# Recognition of an Allergen V5/Tpx-1 family protein by a minibinder

The target is an Allergen V5/Tpx-1 family protein from Capnocytophaga sp. oral taxon 338, possibly a single domain of it.

Target sequence: MKKMILLISALFFMQCSKSGTPSNAQEPSTEASTIVRLVNQYRSKVCDCGATPFKAVPQVKWSKRISEVAQAHSEDMARRGKLDHYSANGDGPGARLRKAGYRWSFYTENVAQGNLTPQQVMELWMKSPAHCANIMNDRVNEVGIGHSGTYWTLLFGSEK

Starting binder, 85 residues: MRRLRVTPENYDEFLQALLLALAAGDPSWKEYLEKAIEFGADNPEALQDFFQKLADSPNPEVQRAAARYRRRFWRLVEEARRRRR

Here is the predicted structure of the unmutated complex.
């Protein structure tokens, strides 16, 4: 079943350099900063997600709390070798956010597997109609990113 | 699709059937819609998680339908949740 999931995630084997040290600061890492910038570049323009048109939408801002949730899920996927929105304990993204104290009103999540640069993983998601729609969603205003091994998690939310 | 009792165990199958009917222009989606909204209103976390799962569906028609209808469907669910309060 992993290979069928990879059909959507466009698995390909690319060589990537291992990047810098973890940050526990209030600011995003360079990798997270790059993803947030790319997300906001796509969100700033009219975008067709497959056949579904989306208007430009407001920028999202980086959230440390959402990034910690996304990172933990990427680590869970990497430990299990499994691309999945559900963690080993059965939690989906909504439960993961809630347990981190994020009282969401809405959320979307994209996951991917591959030796991908930030530009490559964003292009992969934007080519998929459902993942593109998650990025272009007008109900979310915050974003976090996780990356562990070859596993990526892009998680958006809005609090109530 | 037959009239089914929507449960947590079959909701993903039910939602998938609704989305495929919408994508195909099959008017049977009308029978599914009210029940799907009612379940989502009672189980909003499960609903949102299922839409995430459908983004990774191996069926591209399911993927496209999920992308196309998620926002509108959630609006209907939000309205239903307000009425239940």
């Amino acid at each position: 079943m992993k290979k069928m999931i990879l059909l959507i995630s466009a698995l390909f084997f690319m060589q990537c350099s291992k990047s810098g040290t973890p940050s526990n600061a209030q600011e995003p890492s360079t990798e997270a900063s790059t993803i947030v910038r790319l997300v906001n570049q796509y969100r700033s323009k009219v975008c067709d997600c497959g056949a579904t048109p989306f208007k430009a939408v407001p920028q999202v801002k980086w959230s440390k709390r959402i990034s910690e949730v996304a990172q933990a899920h990427s680590e869970d996927m990497a430990r299990r070798g499994k691309l999945d929105h559900y963690s080993a304990n059965g939690d989906g993204p909504g439960a993961r956010l809630r347990k981190a104290g994020y009282r969401w009103s809405f959320y979307t999540e994209n996951v991917a597997q591959g030796n991908l640069t930030p530009q490559q993983v964003m292009e992969l998601w934007m080519k998929s109609p459902a993942h593109c729609a998650n990025i272009m969603n007008d109900r979310v205003n915050e974003v976090g990113i996780g990356h562990s091994g070859t596993y990526w998690t892009l998680l958006f939310g809005s609090e109530k | 699709m037959r009239r089914l009792r929507v449960t947590p165990e079959n909701y993903d199958e039910f939602l998938q059937a609704l989305l495929l009917a919408l994508a195909a222009g099959d008017p049977s989606w009308k029978e599914y819609l009210e029940k799907a909204i009612e379940f989502g209103a009672d189980n909003p976390e499960a609903l949102q998680d299922f839409f995430q799962k459908l983004a990774d569906s191996p069926n591209p028609e399911v993927q496209r339908a999920a992308a196309r209808y998620r926002r509108r469907f959630w609006r209907l669910v939000e309205e239903a949740r307000r009425r239940r309060r």

The site centres on a target strand running from F106 to E109. On one side lie H85, Y86 and the stretch from G92 to R98. On the other lie a helix spanning P129 to N134, the loop that follows it, and the segment from C49 to F54. The surface mixes aromatic rings, polar side chains and exposed backbone.

All structures and effects on binding described here are computed, and none is measured. Every substitution is in the binder, and each mutant is compared with its parent, the best design up to that point. The starting binder has no reliably predicted position on the target.

## Helix 3 and its neighbours

The A17E, Q48Y mutant is predicted to associate with the target less readily than the parent. It puts a charge on helix 1 and an aromatic ring in place of an amide on helix 3. Neither design docks convincingly, so no contacts account for the difference.

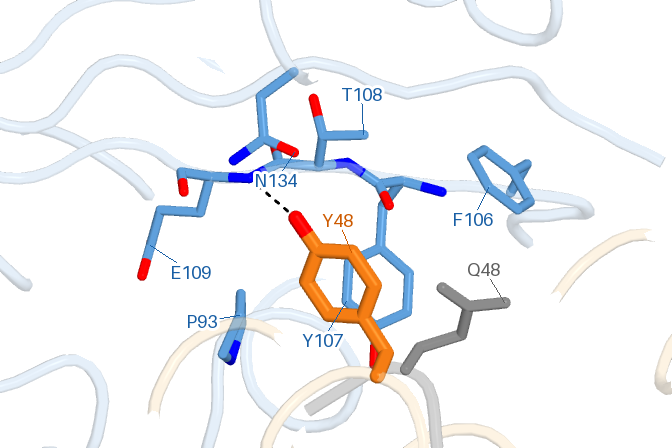
Q48Y near target F106, Y107 and T108, with the old side chain gray, the new one orange and target residues blue, as in all the close-ups. In every panel, a dashed line is a polar contact in that particular model; the text goes by what most predictions agree on, which may be fewer bonds.

With E45D, Q52W and R70Y in place, the modelled engagement is worse than the parent's. A helix 3 acid is shortened, and polar side chains on helices 3 and 4 become aromatic. The added ring surface does not settle the binder on the target.

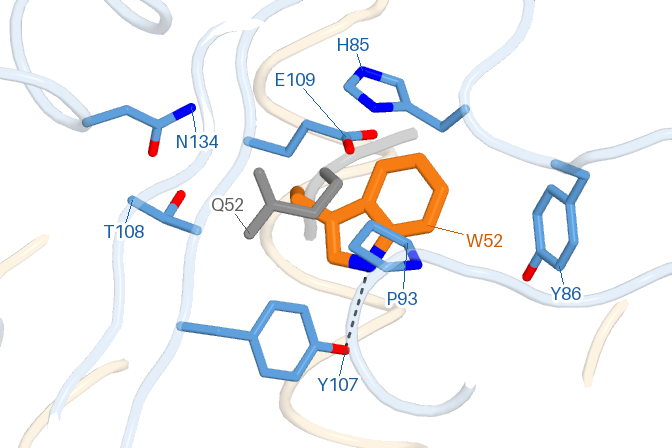
Q52W with target H85, Y86, T108 and E109.

The D56Y mutant is predicted to bind more weakly than the parent. Here the effect belongs to a single change, a small helix 3 acid replaced by a bulky phenol, but the uncertain placement leaves its cause open.

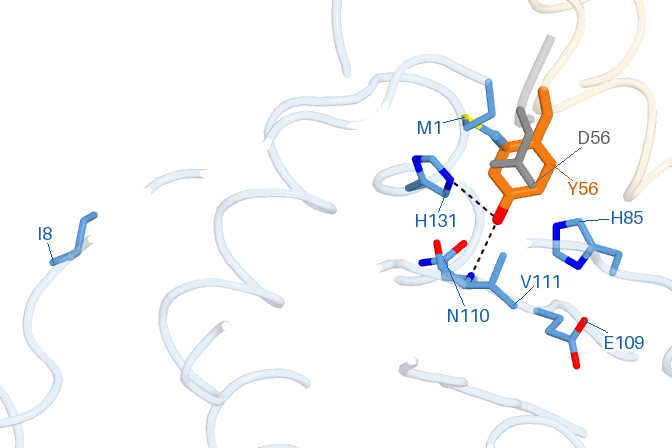
D56Y with target H85, E109, V111 and H131.

Carrying P44F, E45M and F50T, the binder appears in the prediction to underperform the parent. Helix 3 becomes more hydrophobic at positions 44 and 45 and loses a ring at 50. Again there is no dependable interface to interpret.

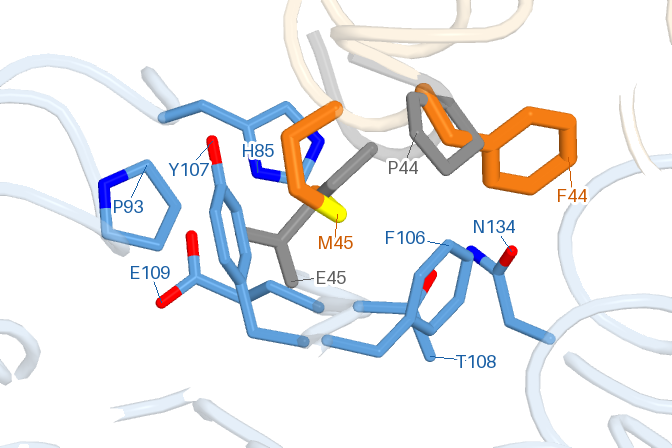
E45M and P44F near target F106, Y107 and T108, with the old binder superimposed on the new pose.

According to the model, Q48E, F50I and D56E together likely diminish binding. Helix 3 gains a negative charge, trades a ring for a branched side chain and lengthens an acid. The docking remains unresolved, and the starting sequence is still the parent.

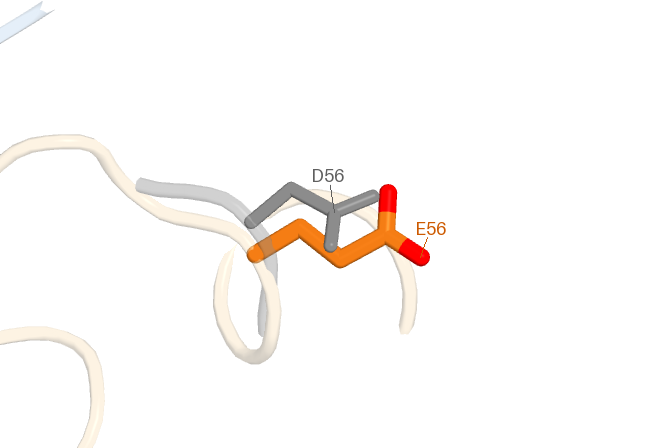
D56E, with the old binder superimposed on the new pose and no target residue near enough to draw.

## Helix 4 and the adjoining face of helix 3

The R64E mutant is predicted to associate far more readily than the parent. The binder now takes a defined position, with E64 on helix 4 resting against target G50 and P129 and hydrogen bonding to the backbone of target A51. A carboxylate can accept a hydrogen bond from a backbone NH, which arginine's side chain cannot, and this plausibly explains the preference. Helix 3 lies across the target's central strand. R64E is carried forward.

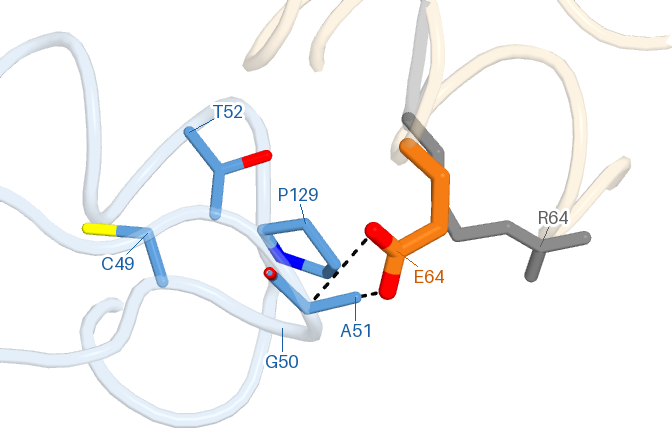
R64E with target G50, A51, T52 and P129.

With D49M and R71H in place, the target is predicted to be engaged far worse. In the parent, D49 lies against target G92, P93 and Y107 and hydrogen bonds to Y107 and the G94 backbone. M49 touches target H85, Y86 and P93 but makes neither bond. On helix 4, R71 leans on target F54 and forms a salt bridge with D138, whereas H71 only grazes the N137 to R139 loop.

Elsewhere, binder E45 and Q52 lose their hydrogen bonds to target Y107 and N134 respectively, though Q52 gains contact with Y107. The loss of polar anchoring probably matters, but this mutant cannot divide the cost between its substitutions.

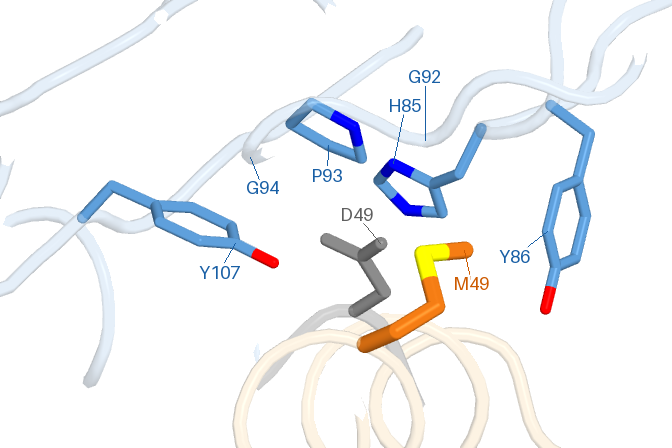
D49M with target H85, Y86, P93, G94 and Y107.

The E45F, Q48L, D56E mutant is computed to bind far more weakly than the parent, and it loses its defined position. All three original residues make polar contacts. E45 pairs with target R98 while lying against G94, A95 and W104. Q48 rests on target F106 and Y107 and bonds to the Y107 backbone, and D56 bonds to target H85 and H131. Phenylalanine and leucine cannot supply such side-chain bonds, and glutamate may overreach the histidines. Any of these could contribute.

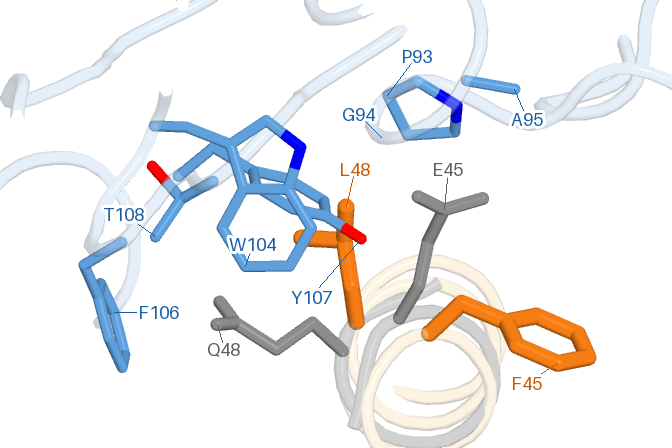
E45F and Q48L near target G94, W104, F106 and Y107, with the mutant superimposed on the earlier design's pose.

With R70Q, R71E and W74F, all on helix 4, the binder appears to match the parent in predicted binding. Q70 gives up arginine's contacts with target F106 and the Y107 backbone, keeps a hydrogen bond to N134, and adds a bond to N137 and contact with A133. E71 leaves target F54 and sits unfavourably near D138, but finds a salt bridge with R139. F74 meets target F106 as the tryptophan does, and binder Q63 gains a bond to the target A130 backbone.

Gains and losses seem to balance, perhaps because this edge of the target offers partners of either charge. The parent is retained.

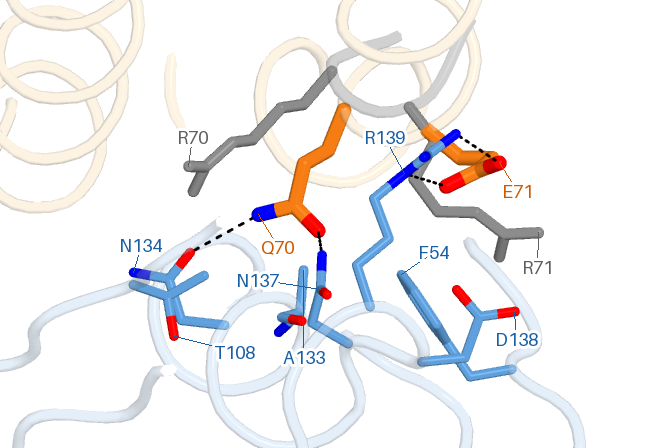
R70Q and R71E with target F54, N134, N137, D138 and R139.

From the model, Q52M, A55V and Q63R likely diminish binding greatly, leaving no settled placement. In the parent, Q52 lies against target H85, T108 and E109, with hydrogen bonds that include N134 and the E109 backbone. A55 fits against target A130 and H131, while Q63 bonds to target S128 and touches P129. Valine may crowd the space that alanine fills, or arginine may be too long for its place, but the effects cannot be separated.

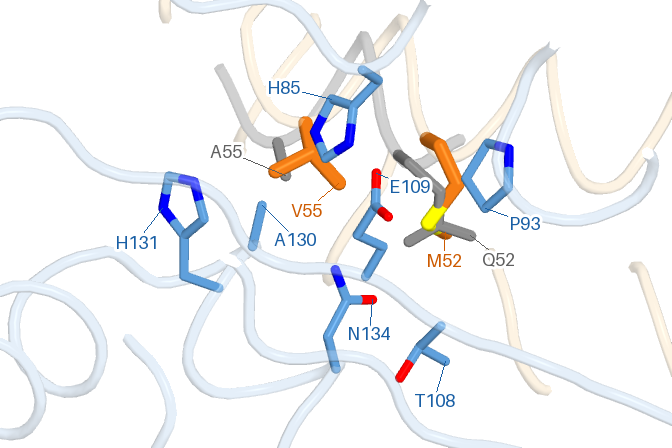
Q52M and A55V with target H85, T108, E109, A130 and H131.

The D49M, A67H, R70F mutant is expected to associate far less readily than the parent, and its position becomes uncertain. It removes the D49 carboxylate, puts a ring where the small A67 meets target P129, and eliminates the side-chain bonds from R70 to target N134 and the Y107 backbone. D49M recurs here, again with companions that could share the cost.

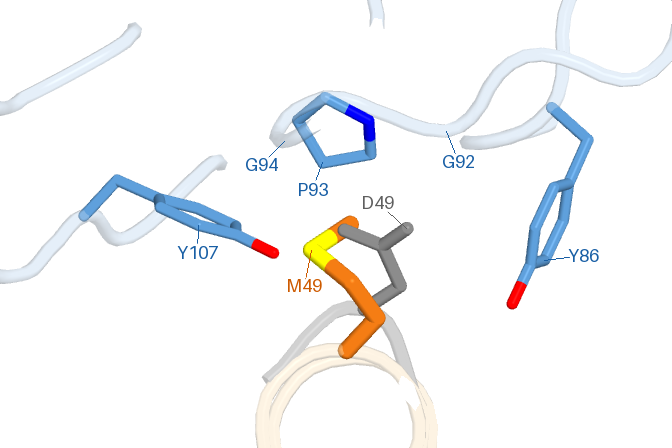
D49M near target G92, P93, G94 and Y107, with the mutant superimposed on the earlier design's pose.

## The rim of the interface

With F50K and W74Y in place, the target is engaged better in the prediction than by the parent. Position 50 on helix 3 only brushes target Y86, whether as phenylalanine or lysine, and Y74 keeps the tryptophan's contact with target F106. Binder Q52 and A55 lose contact with target E109 and H131 respectively. The contacts do not explain the gain, although more polar side chains may suit partly exposed positions. Both substitutions are carried forward.

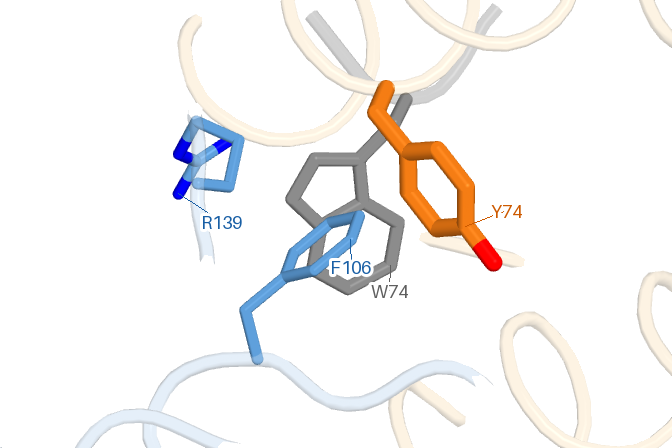
W74Y with target F106 and R139.

## The centre of the interface and its flanks

The D49T mutant is predicted to bind far more weakly than the parent, with no reliable docking. This substitution isolates position 49. Threonine is small and polar, but it is uncharged, branched and shorter in reach, and it probably cannot reproduce aspartate's bonds to target Y107 and the G94 backbone. The earlier losses with methionine fit the same reading.

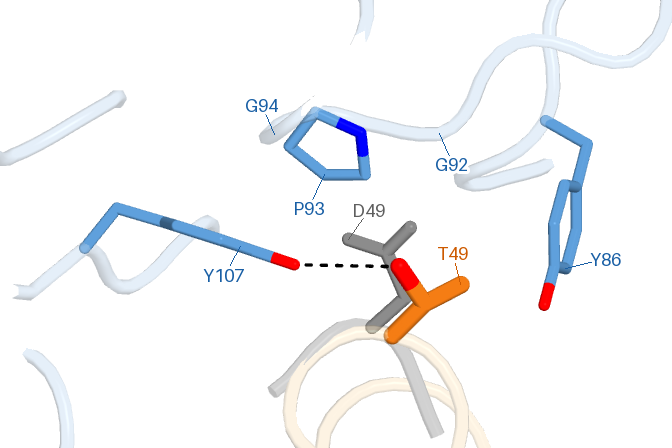
D49T with target G92, P93, G94 and Y107.

With E45Q, D49E and D56E, the modelled binder appears to fall far short of the parent and loses its placement. These are conservative changes, yet Q45 lacks the charge that pairs with target R98, and each aspartate is lengthened by a methylene. The result suggests that charge or exact reach matters along helix 3, without showing at which position.

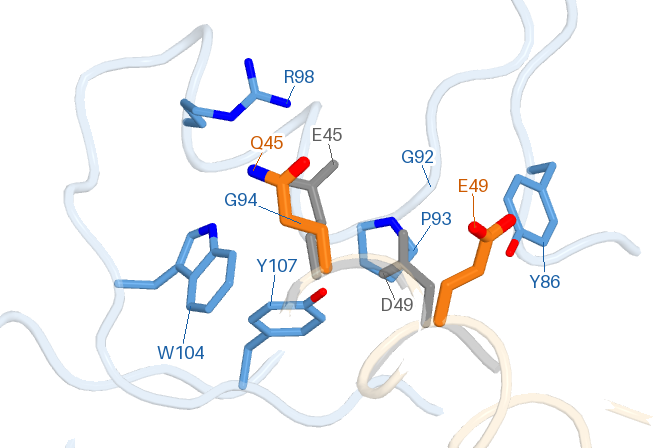
E45Q and D49E near target G94, R98, W104 and Y107, with the mutant superimposed on the earlier design's pose.

By the model's account, Q63W likely causes a large loss of binding, and the docking becomes unreliable. Q63 on helix 4 hydrogen bonds to target S128 beside P129. A rigid indole probably fits poorly at this end of the target helix and cannot replace the amide's bond. A dislike of large side chains here would also fit the mutant containing Q63R.

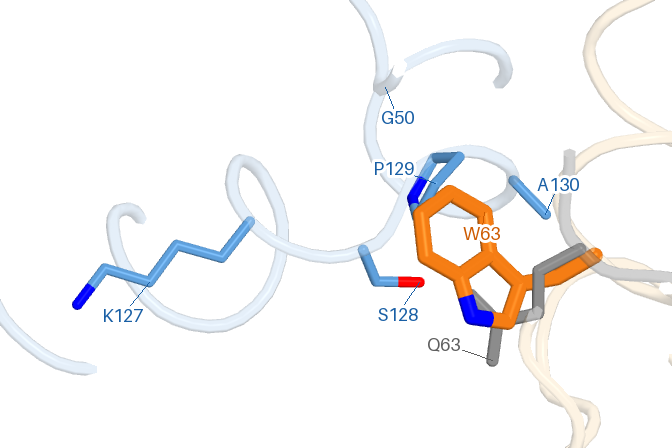
Q63W near target S128, P129 and A130, with the mutant superimposed on the earlier design's pose.

The D49P, Q52L, A55V mutant is predicted to associate far less readily than the parent and has no stable placement. Proline removes the D49 carboxylate and may distort helix 3. Leucine lacks the amide with which Q52 bonds to target N134 and the E109 backbone, and valine adds bulk against target A130. Since changing D49 alone can be so costly, little can be concluded about the other two.

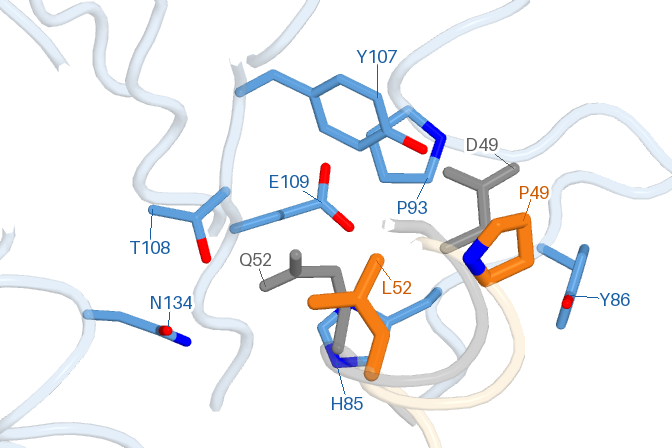
Q52L and D49P with target H85, P93, Y107, T108 and E109.

With E31R, Q52V and R70M in place, predicted engagement is better than the parent's. Position 31 on helix 2 makes no lasting target contact before or after. V52 gives up glutamine's hydrogen bonds but nestles against target H85, T108 and E109. M70 loses the bond to target N134 and only skims A133 and N134, while binder E45 loses contact with target A95.

The hydrogen bonds at 52 and 70 therefore appear dispensable in this setting. A compact valine may fill its space well, though no substitution can be credited alone. All three are kept.

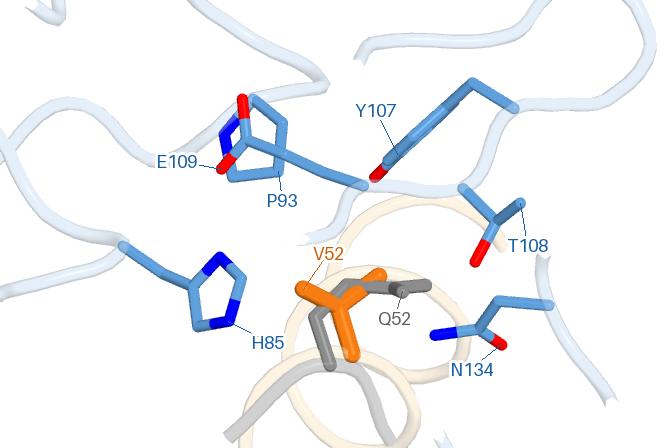
Q52V with target H85, T108, E109 and N134.

## What the target asks of a binder

The best design overall carries E31R, F50K, Q52V, R64E, R70M and W74Y. It is predicted to bind far better than the starting sequence, through a confidently modelled interface on helices 3 and 4.

Final binder: MRRLRVTPENYDEFLQALLLALAAGDPSWKRYLEKAIEFGADNPEALQDKFVKLADSPNPEVQEAAARYMRRFYRLVEEARRRRR

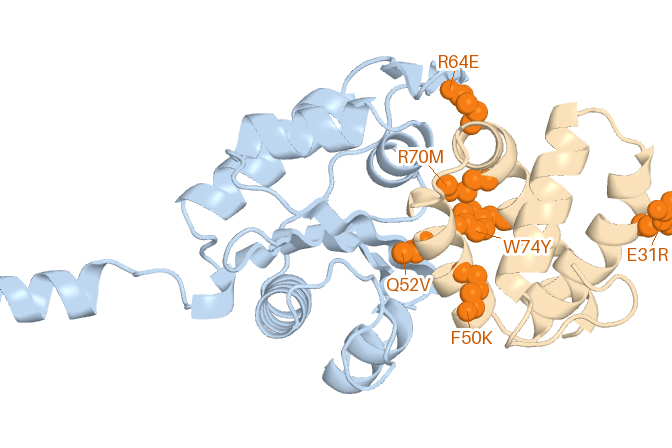
The final complex, with the target pale blue, the binder pale orange and side chains that differ from the start as orange spheres.

The predictions favor polar side chains that meet the target's backbone and small polar groups. Single substitutions give the clearest evidence: glutamate at binder position 64 for the target A51 backbone, aspartate at 49 for target G94 and Y107, and glutamine at 63 for target S128. Combined substitutions also support keeping binder E45 opposite target R98, Q48 along target F106 and Y107, and D56 between target H85 and H131.

Among these anchors, the favored design uses compact nonpolar residues: P44 against target W104, V52 against H85, T108 and E109, A55 against A130, and A67 against P129. The rim seems more permissive. Position 74 accepts different aromatic rings beside target F106, position 50 accepts lysine, and 70 and 71 can vary in suitable combinations.

The predictions argue against replacing D49, returning to arginine at 64 or putting a bulky ring at 63. Less conclusively, they also discourage lengthening the helix 3 aspartates, enlarging the interface alanines, and trading the polar residues at 45 and 48 for hydrophobic ones.